A glycine sits partway along one helix of this target, a TIGR01244 family protein from Alteromonas. With no side chain of its own, it leaves a hollow among its neighbours where a binder can rest a hydrophobic group.

The target sequence: MNIRKVNQLLSVSGPLTQDELKQLARSGVKSLVNCRPDNEEPGQVPDAVLRIQASNAGLNYYFVPVKSGDYSPQAVAEFGHILLSAPEPVHAMCRTGTRVVHLWALAKLVQGVAVADIIQTGKNIGVALETVITEYQSCFQKSLDVH

The starting binder, 66 residues long: QEFVSFSSSRDSRRALLRALKRQIRSLQRRFRRLQRNGASDDAIRAAFLELAELFELYNQVARELQ

This is the structural model for those sequences.
């Protein structure tokens, strides 16, 4: 089970087995967010099955399907809202965990968190966030050049 | 005359970008107040979506200036 902690309230990974979900719940995690669209890989456990497995482990379950690189306002807002409203700690998963770190970063960006702090958190967990923030924040780069 | 017209169009888009940026900052302040005051899940969700959509709108207008 390859887990990275973004902070004290959010951890991320690739796909987890039913036994790993139970271990996650026993460690104190309260909520699972699945950001992985169905049918990304052969043999992938679909949303409907994960929902049942999470329930059996005692986890609150959320489904926010996001294709890699396709961070719509709706997905960013929904993911960000879940992080604020779901029982904590939260664990989020996609294929490797990188996509959910991107969603976290963009959610923090739109809330007004300083870009330097977001990038530093990414560095602490081995995820480079400069490119995804730059592509999503083109409006604020021009503003910084002026003052 | 032609140059003045072209410049006025770009100036209008720059003014729109400044207004949108002010609106983003205002919504970010409102969002922080909603969180601090324990606003309902629906209110926070709606504010989050407004912010994300406004970021996208700003980027669309900004790309048109490039």
């Amino acid at each position: 089970m390859n887990i990275r902690k973004v902070n004290q309230l959010l951890s991320v990974s690739g796909p987890l087995t039913q036994d790993e979900l139970k271990q996650l719940a026993r460690s104190g995690v309260k909520s699972l967010v699945n950001c992985r669209p169905d049918n990304e890989e052969p043999g992938q456990v679909p949303d409907a099955v994960l929902r049942i497995q999470a329930s059996n482990a005692g986890l609150n379950y959320y489904f926010v399907p996001v294709k890699s690189g396709d961070y719509s306002p709706q997905a960013v807002a929904e993911f960000g809202h879940i992080l604020l409203s779901a029982p904590e700690p939260v664990h989020a998963m996609c294929r490797t965990g990188t996509r959910v770190v991107h969603l976290w970063a963009l959610a923090k960006l739109v809330q007004g968190v300083a870009v330097a702090d977001i990038i530093q958190t990414g560095k602490n967990i081995g995820v480079a966030l400069e490119t995804v923030i730059t592509e999503y924040q083109s409006c604020f780069q021009k503003s910084l050049d002026v003052h | 005359q032609e140059f003045v017209s072209f410049s006025s169009s770009r100036d209008s888009r720059r003014a729109l970008l400044r207004a949108l940026k002010r609106q983003i900052r205002s919504l970010q302040r409102r969002f922080r107040r909603l969180q601090r005051n324990g606003a309902s899940d629906d209110a926070i969700r709606a504010a989050f979506l407004e912010l994300a959509e406004l970021f996208e709108l700003y980027n669309q207008v900004a790309r048109e200036l490039q």

Every structure and binding effect described here came from computation, not experiment.

The glycine is Gly80. The binder's Phe48, on helix 3, lay over it, surrounded by the target's Ala77, His81, Leu84, Ala107, Val110 and Gln111. From the same helix, Arg45 formed a salt bridge with target Glu78, and Phe55 leaned against target Val110 and Tyr136. On binder helix 2, Gln28 hydrogen-bonded to the backbone of target Val110. This design was the first reference, and each new design was built from and compared with the reference of the moment.

With F48W/L49Y, computed binding went sharply down. The binder could no longer be placed reliably on the target. Both side chains grew, one over target Gly80 and the other beside Gln74 and Ala77, so crowding was possible, though neither substitution could be singled out.

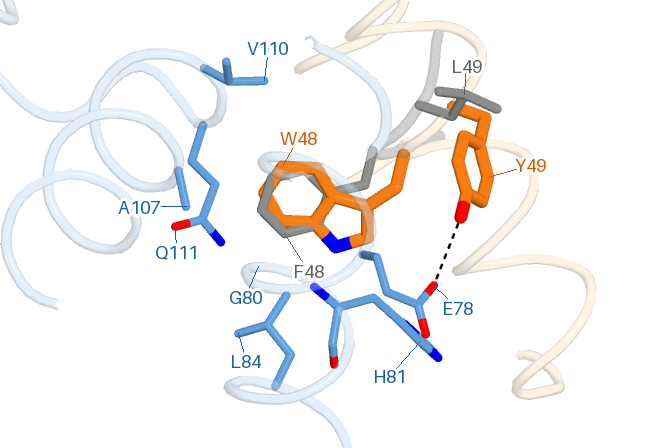
F48W/L49Y near target Glu78, Gly80 and His81, with old side chains in gray, new ones in orange and target residues in blue. The close-ups each come from a single predicted structure, whose polar contacts are dashed; a bond that most other predictions lack is treated as absent in the text.

L49F alone was expected to hurt. Leucine had touched target Gln74 and Ala77, whereas the ring touched Ala77 and Glu78, and binder Phe55 lost contact with Tyr136. Phenylalanine has no polar group to offer a carboxylate, which may have made this a poor exchange.

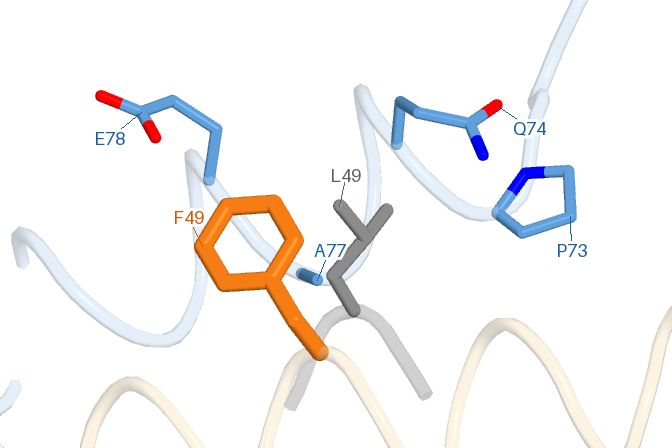
L49F with target Gln74, Ala77 and Glu78.

Q35K/F48W brought a steep fall in computed binding. Gln35, on helix 2, had only grazed target Leu84 and Gln111, and the new complex was too uncertain to read. Tryptophan at 48, shared with the first design, was the natural suspect.

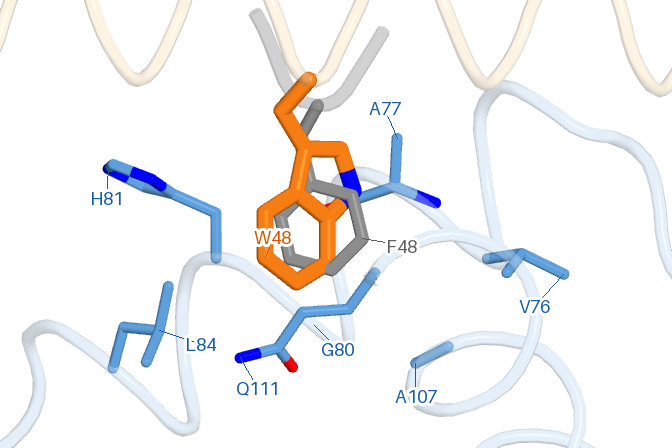
F48W among target Ala77, Gly80, His81 and Leu84.

L51Y was predicted to hurt badly. Leu51 had just brushed target Val110 from helix 3, and with tyrosine no dependable binding mode emerged. A lightly used position may still lack room for a rigid ring.

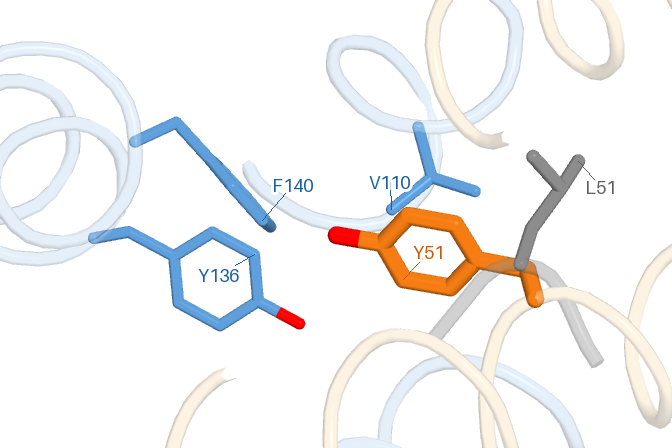
L51Y beside target Val110, Tyr136 and Phe140.

Computed binding also dropped far with F48W/E56R. This pair reversed a binder charge next to target Pro73 while again enlarging the central ring. The placement was unreliable, so the arginine's own effect remained unknown.

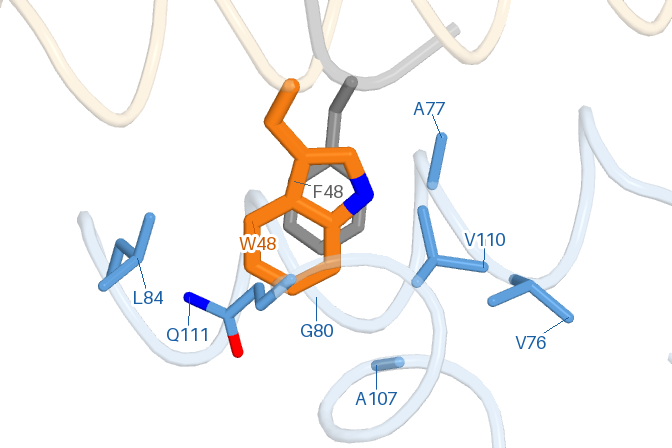
F48W with target Gly80, Leu84 and Val110.

A52I/N59L sent computed binding down. Ala52 had sat against target Pro73, and Asn59 had hydrogen-bonded to the backbone of Tyr136. Isoleucine adds branched bulk and leucine cannot make that bond. Either could have mattered, but the structure was too doubtful to tell.

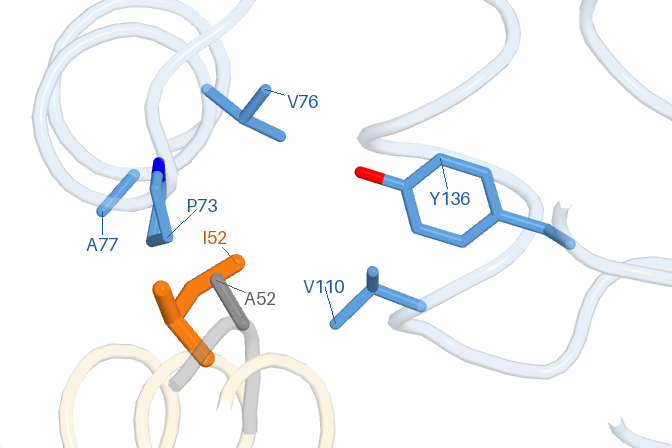
A52I near target Pro73, Val76 and Ala77.

For K21Y, the expected harm was large. Lys21, on helix 2, had rested against target Phe140. An aromatic partner might seem a good match, yet the binder found no convincing position, and the contacts did not reveal why.

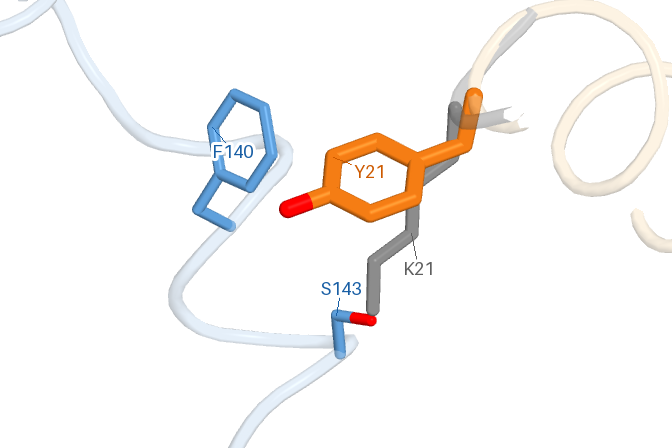
K21Y, overlaid on the earlier design's pose, with target Phe140 and Ser143.

L49M/F55I lowered computed binding greatly. Leu49 had lain along target Gln74 and Ala77, and Phe55 had spanned Val110 and Tyr136. No trustworthy complex remained. The shorter isoleucine may have failed to cover that patch, although the methionine could also have contributed.

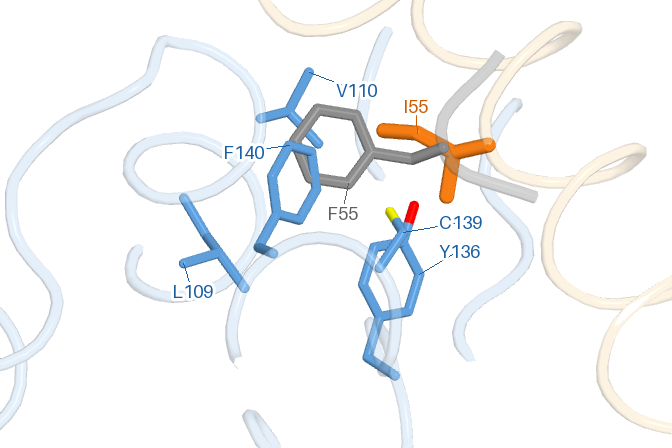
F55I facing target Leu109, Val110 and Tyr136.

With Q35K on its own, computed binding went up. Where glutamine had hardly reached the target, lysine lay against Leu84 and hydrogen-bonded to Gln111. Its long hydrocarbon stem and terminal amine plausibly suited this mix of greasy and polar neighbours. This design became the reference, and it pointed to tryptophan as the problem in Q35K/F48W.

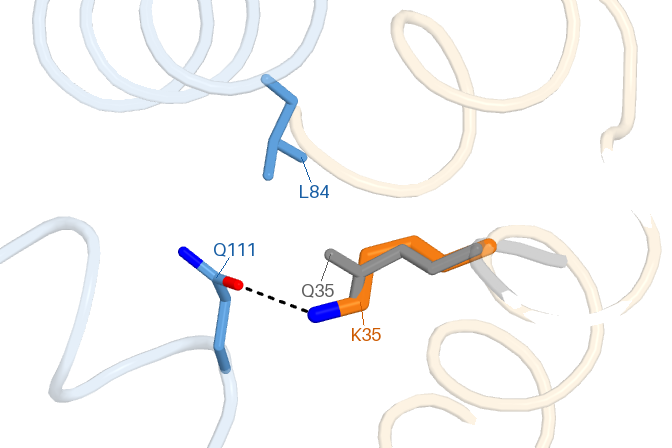
Q35K with target Leu84 and Gln111.

F48W/R63N was expected to hurt severely. Binder Arg63 had made only glancing contact with target Glu135, so the loss of a credible complex more likely traced to the larger ring over Gly80.

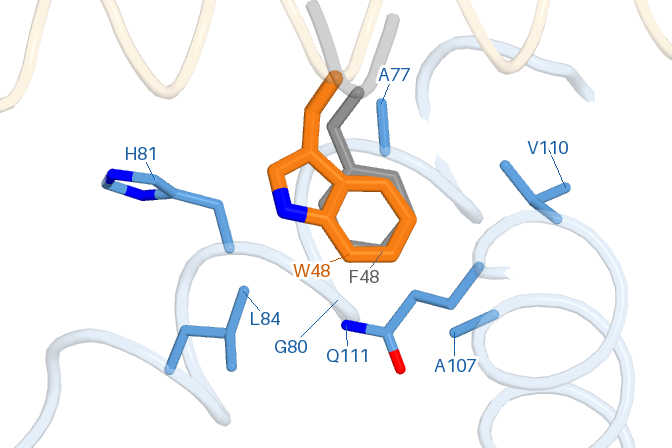
F48W near target Gly80, Ala107 and Gln111.

Computed binding plunged with R45K/F48G, and the binder's placement became uncertain. Lysine kept the positive charge facing target Glu78, but glycine removed the central ring and is also a poor helix former. An empty hollow was the likelier cause, though the two were not separated.

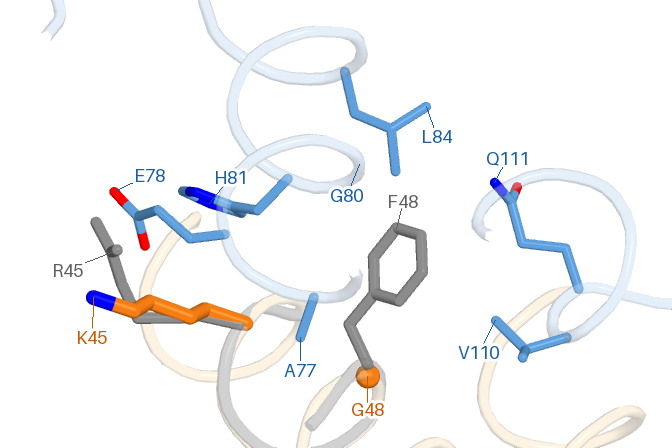
R45K/F48G, overlaid on the earlier design's pose, with target Glu78, Gly80 and His81.

F31L/E56R was predicted to help. On helix 2, Leu31 kept the phenylalanine's contact with target Leu84 but not with Gln111, while Arg56 touched Pro73 as glutamate had. Binder Lys35 traded its hydrogen bond to Gln111 for one to the Leu84 backbone, and binder Ile44 also reached Leu84. The smaller residue at 31 may have let its neighbours settle closer, but the credit belonged to the pair. Both were carried into the new reference.

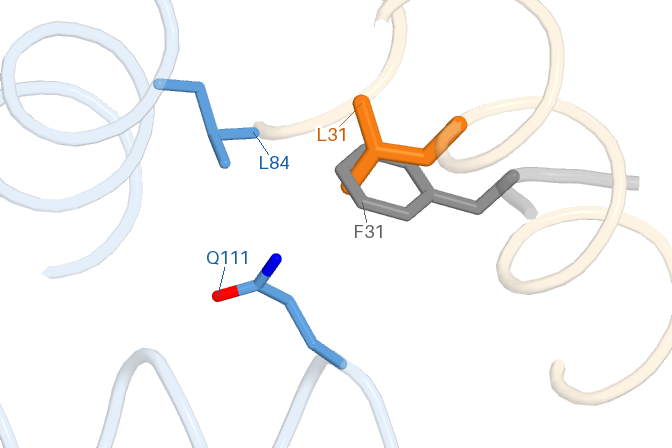
F31L beside target Leu84 and Gln111.

F48W/E53Q pushed computed binding far down. Binder Glu53 had touched target Pro73 and hydrogen-bonded to Gln74, which glutamine could in principle also do. As with every earlier Trp48 design, no reliable arrangement was found, suggesting that the hollow could not take a double ring.

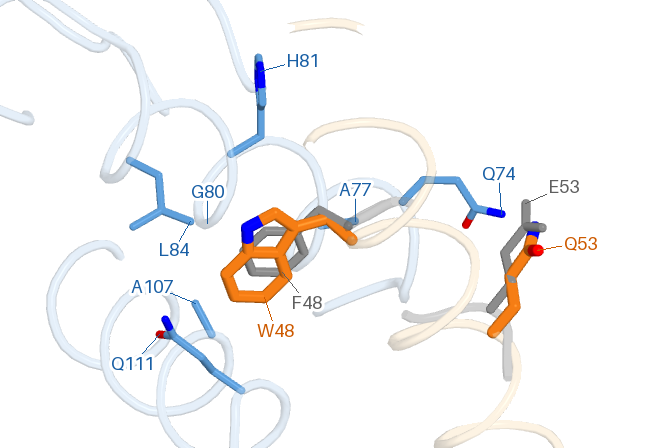
F48W/E53Q with target Gln74, Gly80 and His81.

A large loss of computed binding followed R45W/E53R. Tryptophan could not replace the salt bridge from Arg45 to target Glu78, and arginine reversed the charge beside Gln74. The missing salt bridge was a plausible cause, with no dependable structure to confirm it.

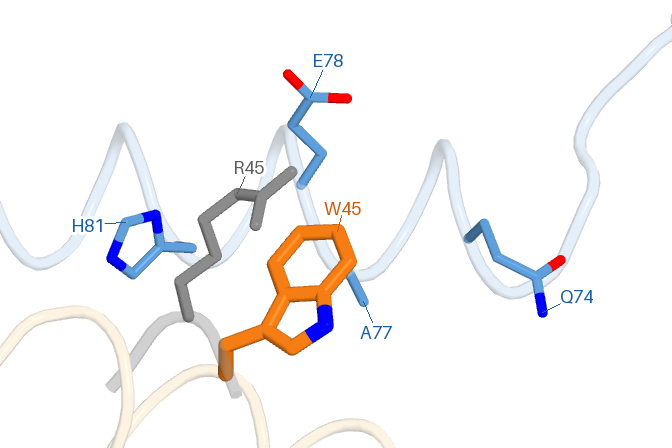
R45W near target Glu78 and His81.

Y58I/N59Q was expected to hurt a great deal. Ile58 still touched target Phe140, as tyrosine had, but Gln59 met Cys139 instead of bonding to the Tyr136 backbone. Binder Arg14 and Leu17 picked up target Val146 and Ser143, while Phe48 lost His81. New contacts at the edge apparently did not repay these losses.

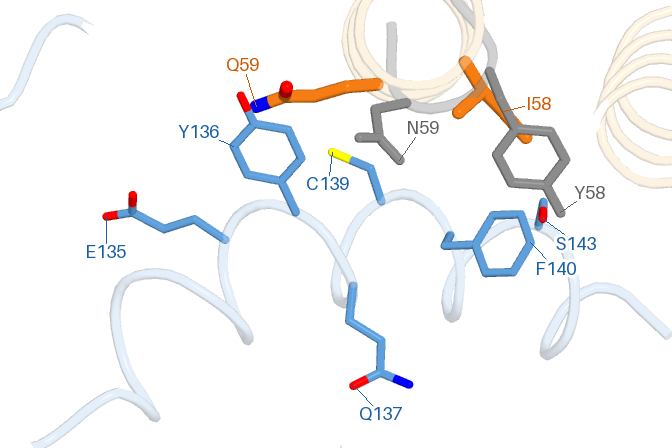
Y58I/N59Q with target Tyr136, Cys139 and Phe140.

Under R10E/A52P, computed binding went down. Binder position 10 had no lasting target contact either way. Pro52 still met target Pro73, but the binder shifted, perhaps because proline distorts a helix. Its Lys21 and Ile24 reached target Leu144, and Lys35 paired with Glu88. Meanwhile helix 3 lost its links from Leu49 to Gln74, Arg56 to Pro73 and Asn59 to Tyr136.

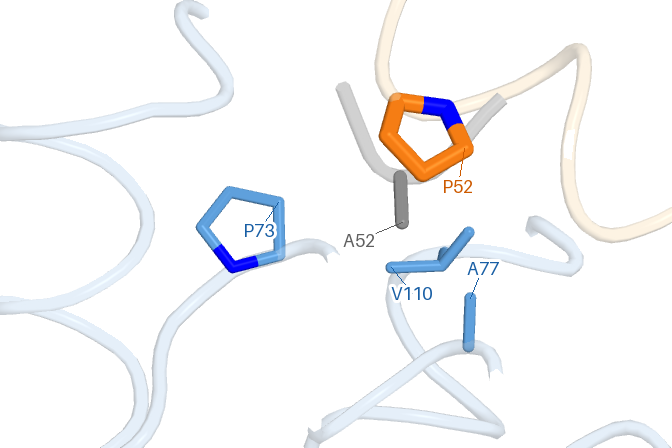
A52P with target Pro73, Ala77 and Val110.

L31Y/A62P was predicted to be very damaging, leaving no well-defined complex. Leu31 had touched target Leu84, and Ala62 had touched Cys139. Either a bulky polar ring at the first site or a proline near the end of helix 3 could have been responsible.

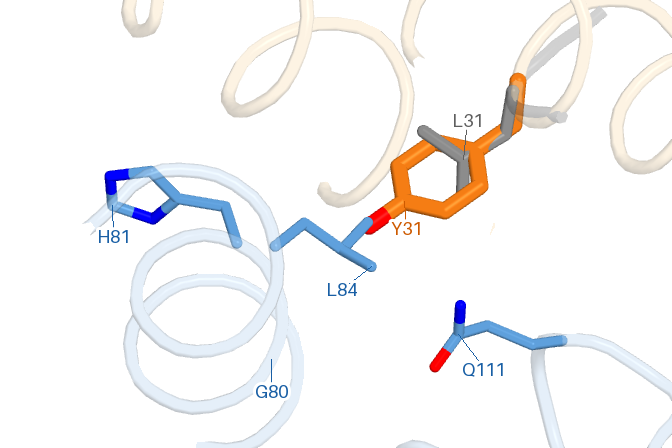
L31Y, overlaid on the earlier design's pose, with target His81, Leu84 and Gln111.

L49Y/E53Y raised computed binding. Tyr49 kept leucine's contacts with target Gln74 and Ala77, reached Glu78 and hydrogen-bonded to it, something phenylalanine could not do. Tyr53 gave up glutamate's contacts with Pro73 and Gln74 and made no steady new ones. Elsewhere, binder Lys35 gained a salt bridge with target Glu88, and Asn59 touched Gln137. The hydroxyl at 49 was an appealing explanation, though it was never tested alone. Both substitutions were kept.

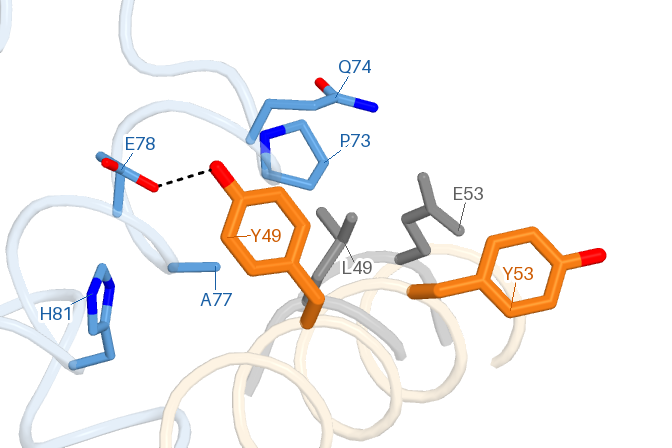
L49Y/E53Y with target Gln74, Ala77 and Glu78.

That design, carrying F31L/Q35K/L49Y/E53Y/E56R, was the best overall. Its computed binding was far above that of the starting binder, and its interface was modelled with confidence.

The final sequence: QEFVSFSSSRDSRRALLRALKRQIRSLQRRLRRLKRNGASDDAIRAAFYELAYLFRLYNQVARELQ

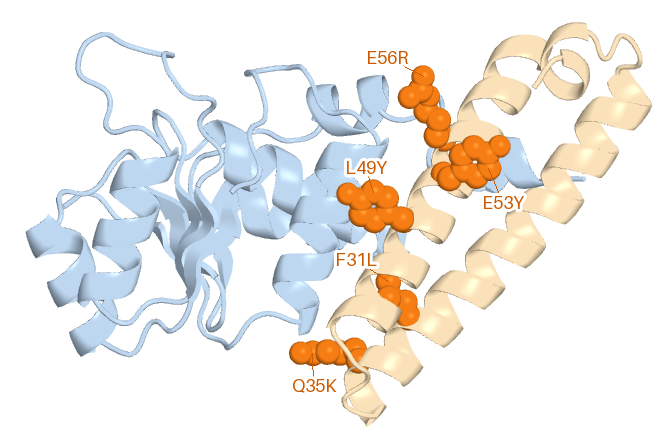
The final complex, with the target in pale blue, the binder in pale orange and side chains that differ from the start as orange spheres.

For this target, the predictions favor a phenylalanine at binder position 48, filling the hollow over Gly80. Next to it they favor Arg45 and Tyr49, which both engage the target's Glu78, the former by charge and the latter through its hydroxyl. Around target Leu84 they favor the aliphatic Leu31 and Ile44, together with Lys35, whose stem covers the leucine while its amine reaches Glu88. Lys35 was the only substitution predicted to help in isolation. Further along, the best design kept Gln28, Leu51 and Phe55 at target Val110, a small Ala52 and Arg56 at Pro73, and Asn59 near Gln137.

The predictions disfavor tyrosine at binder positions 21 and 51 and phenylalanine at 49, each tested alone. Designs with tryptophan or glycine at 48, proline in helix 3, or a replacement for Arg45, Phe55 or Asn59 also lost computed binding, though always alongside another substitution. The modelled preference is to preserve the fit at the centre and add side chains at the rim that can both lie against the target and make a polar bond.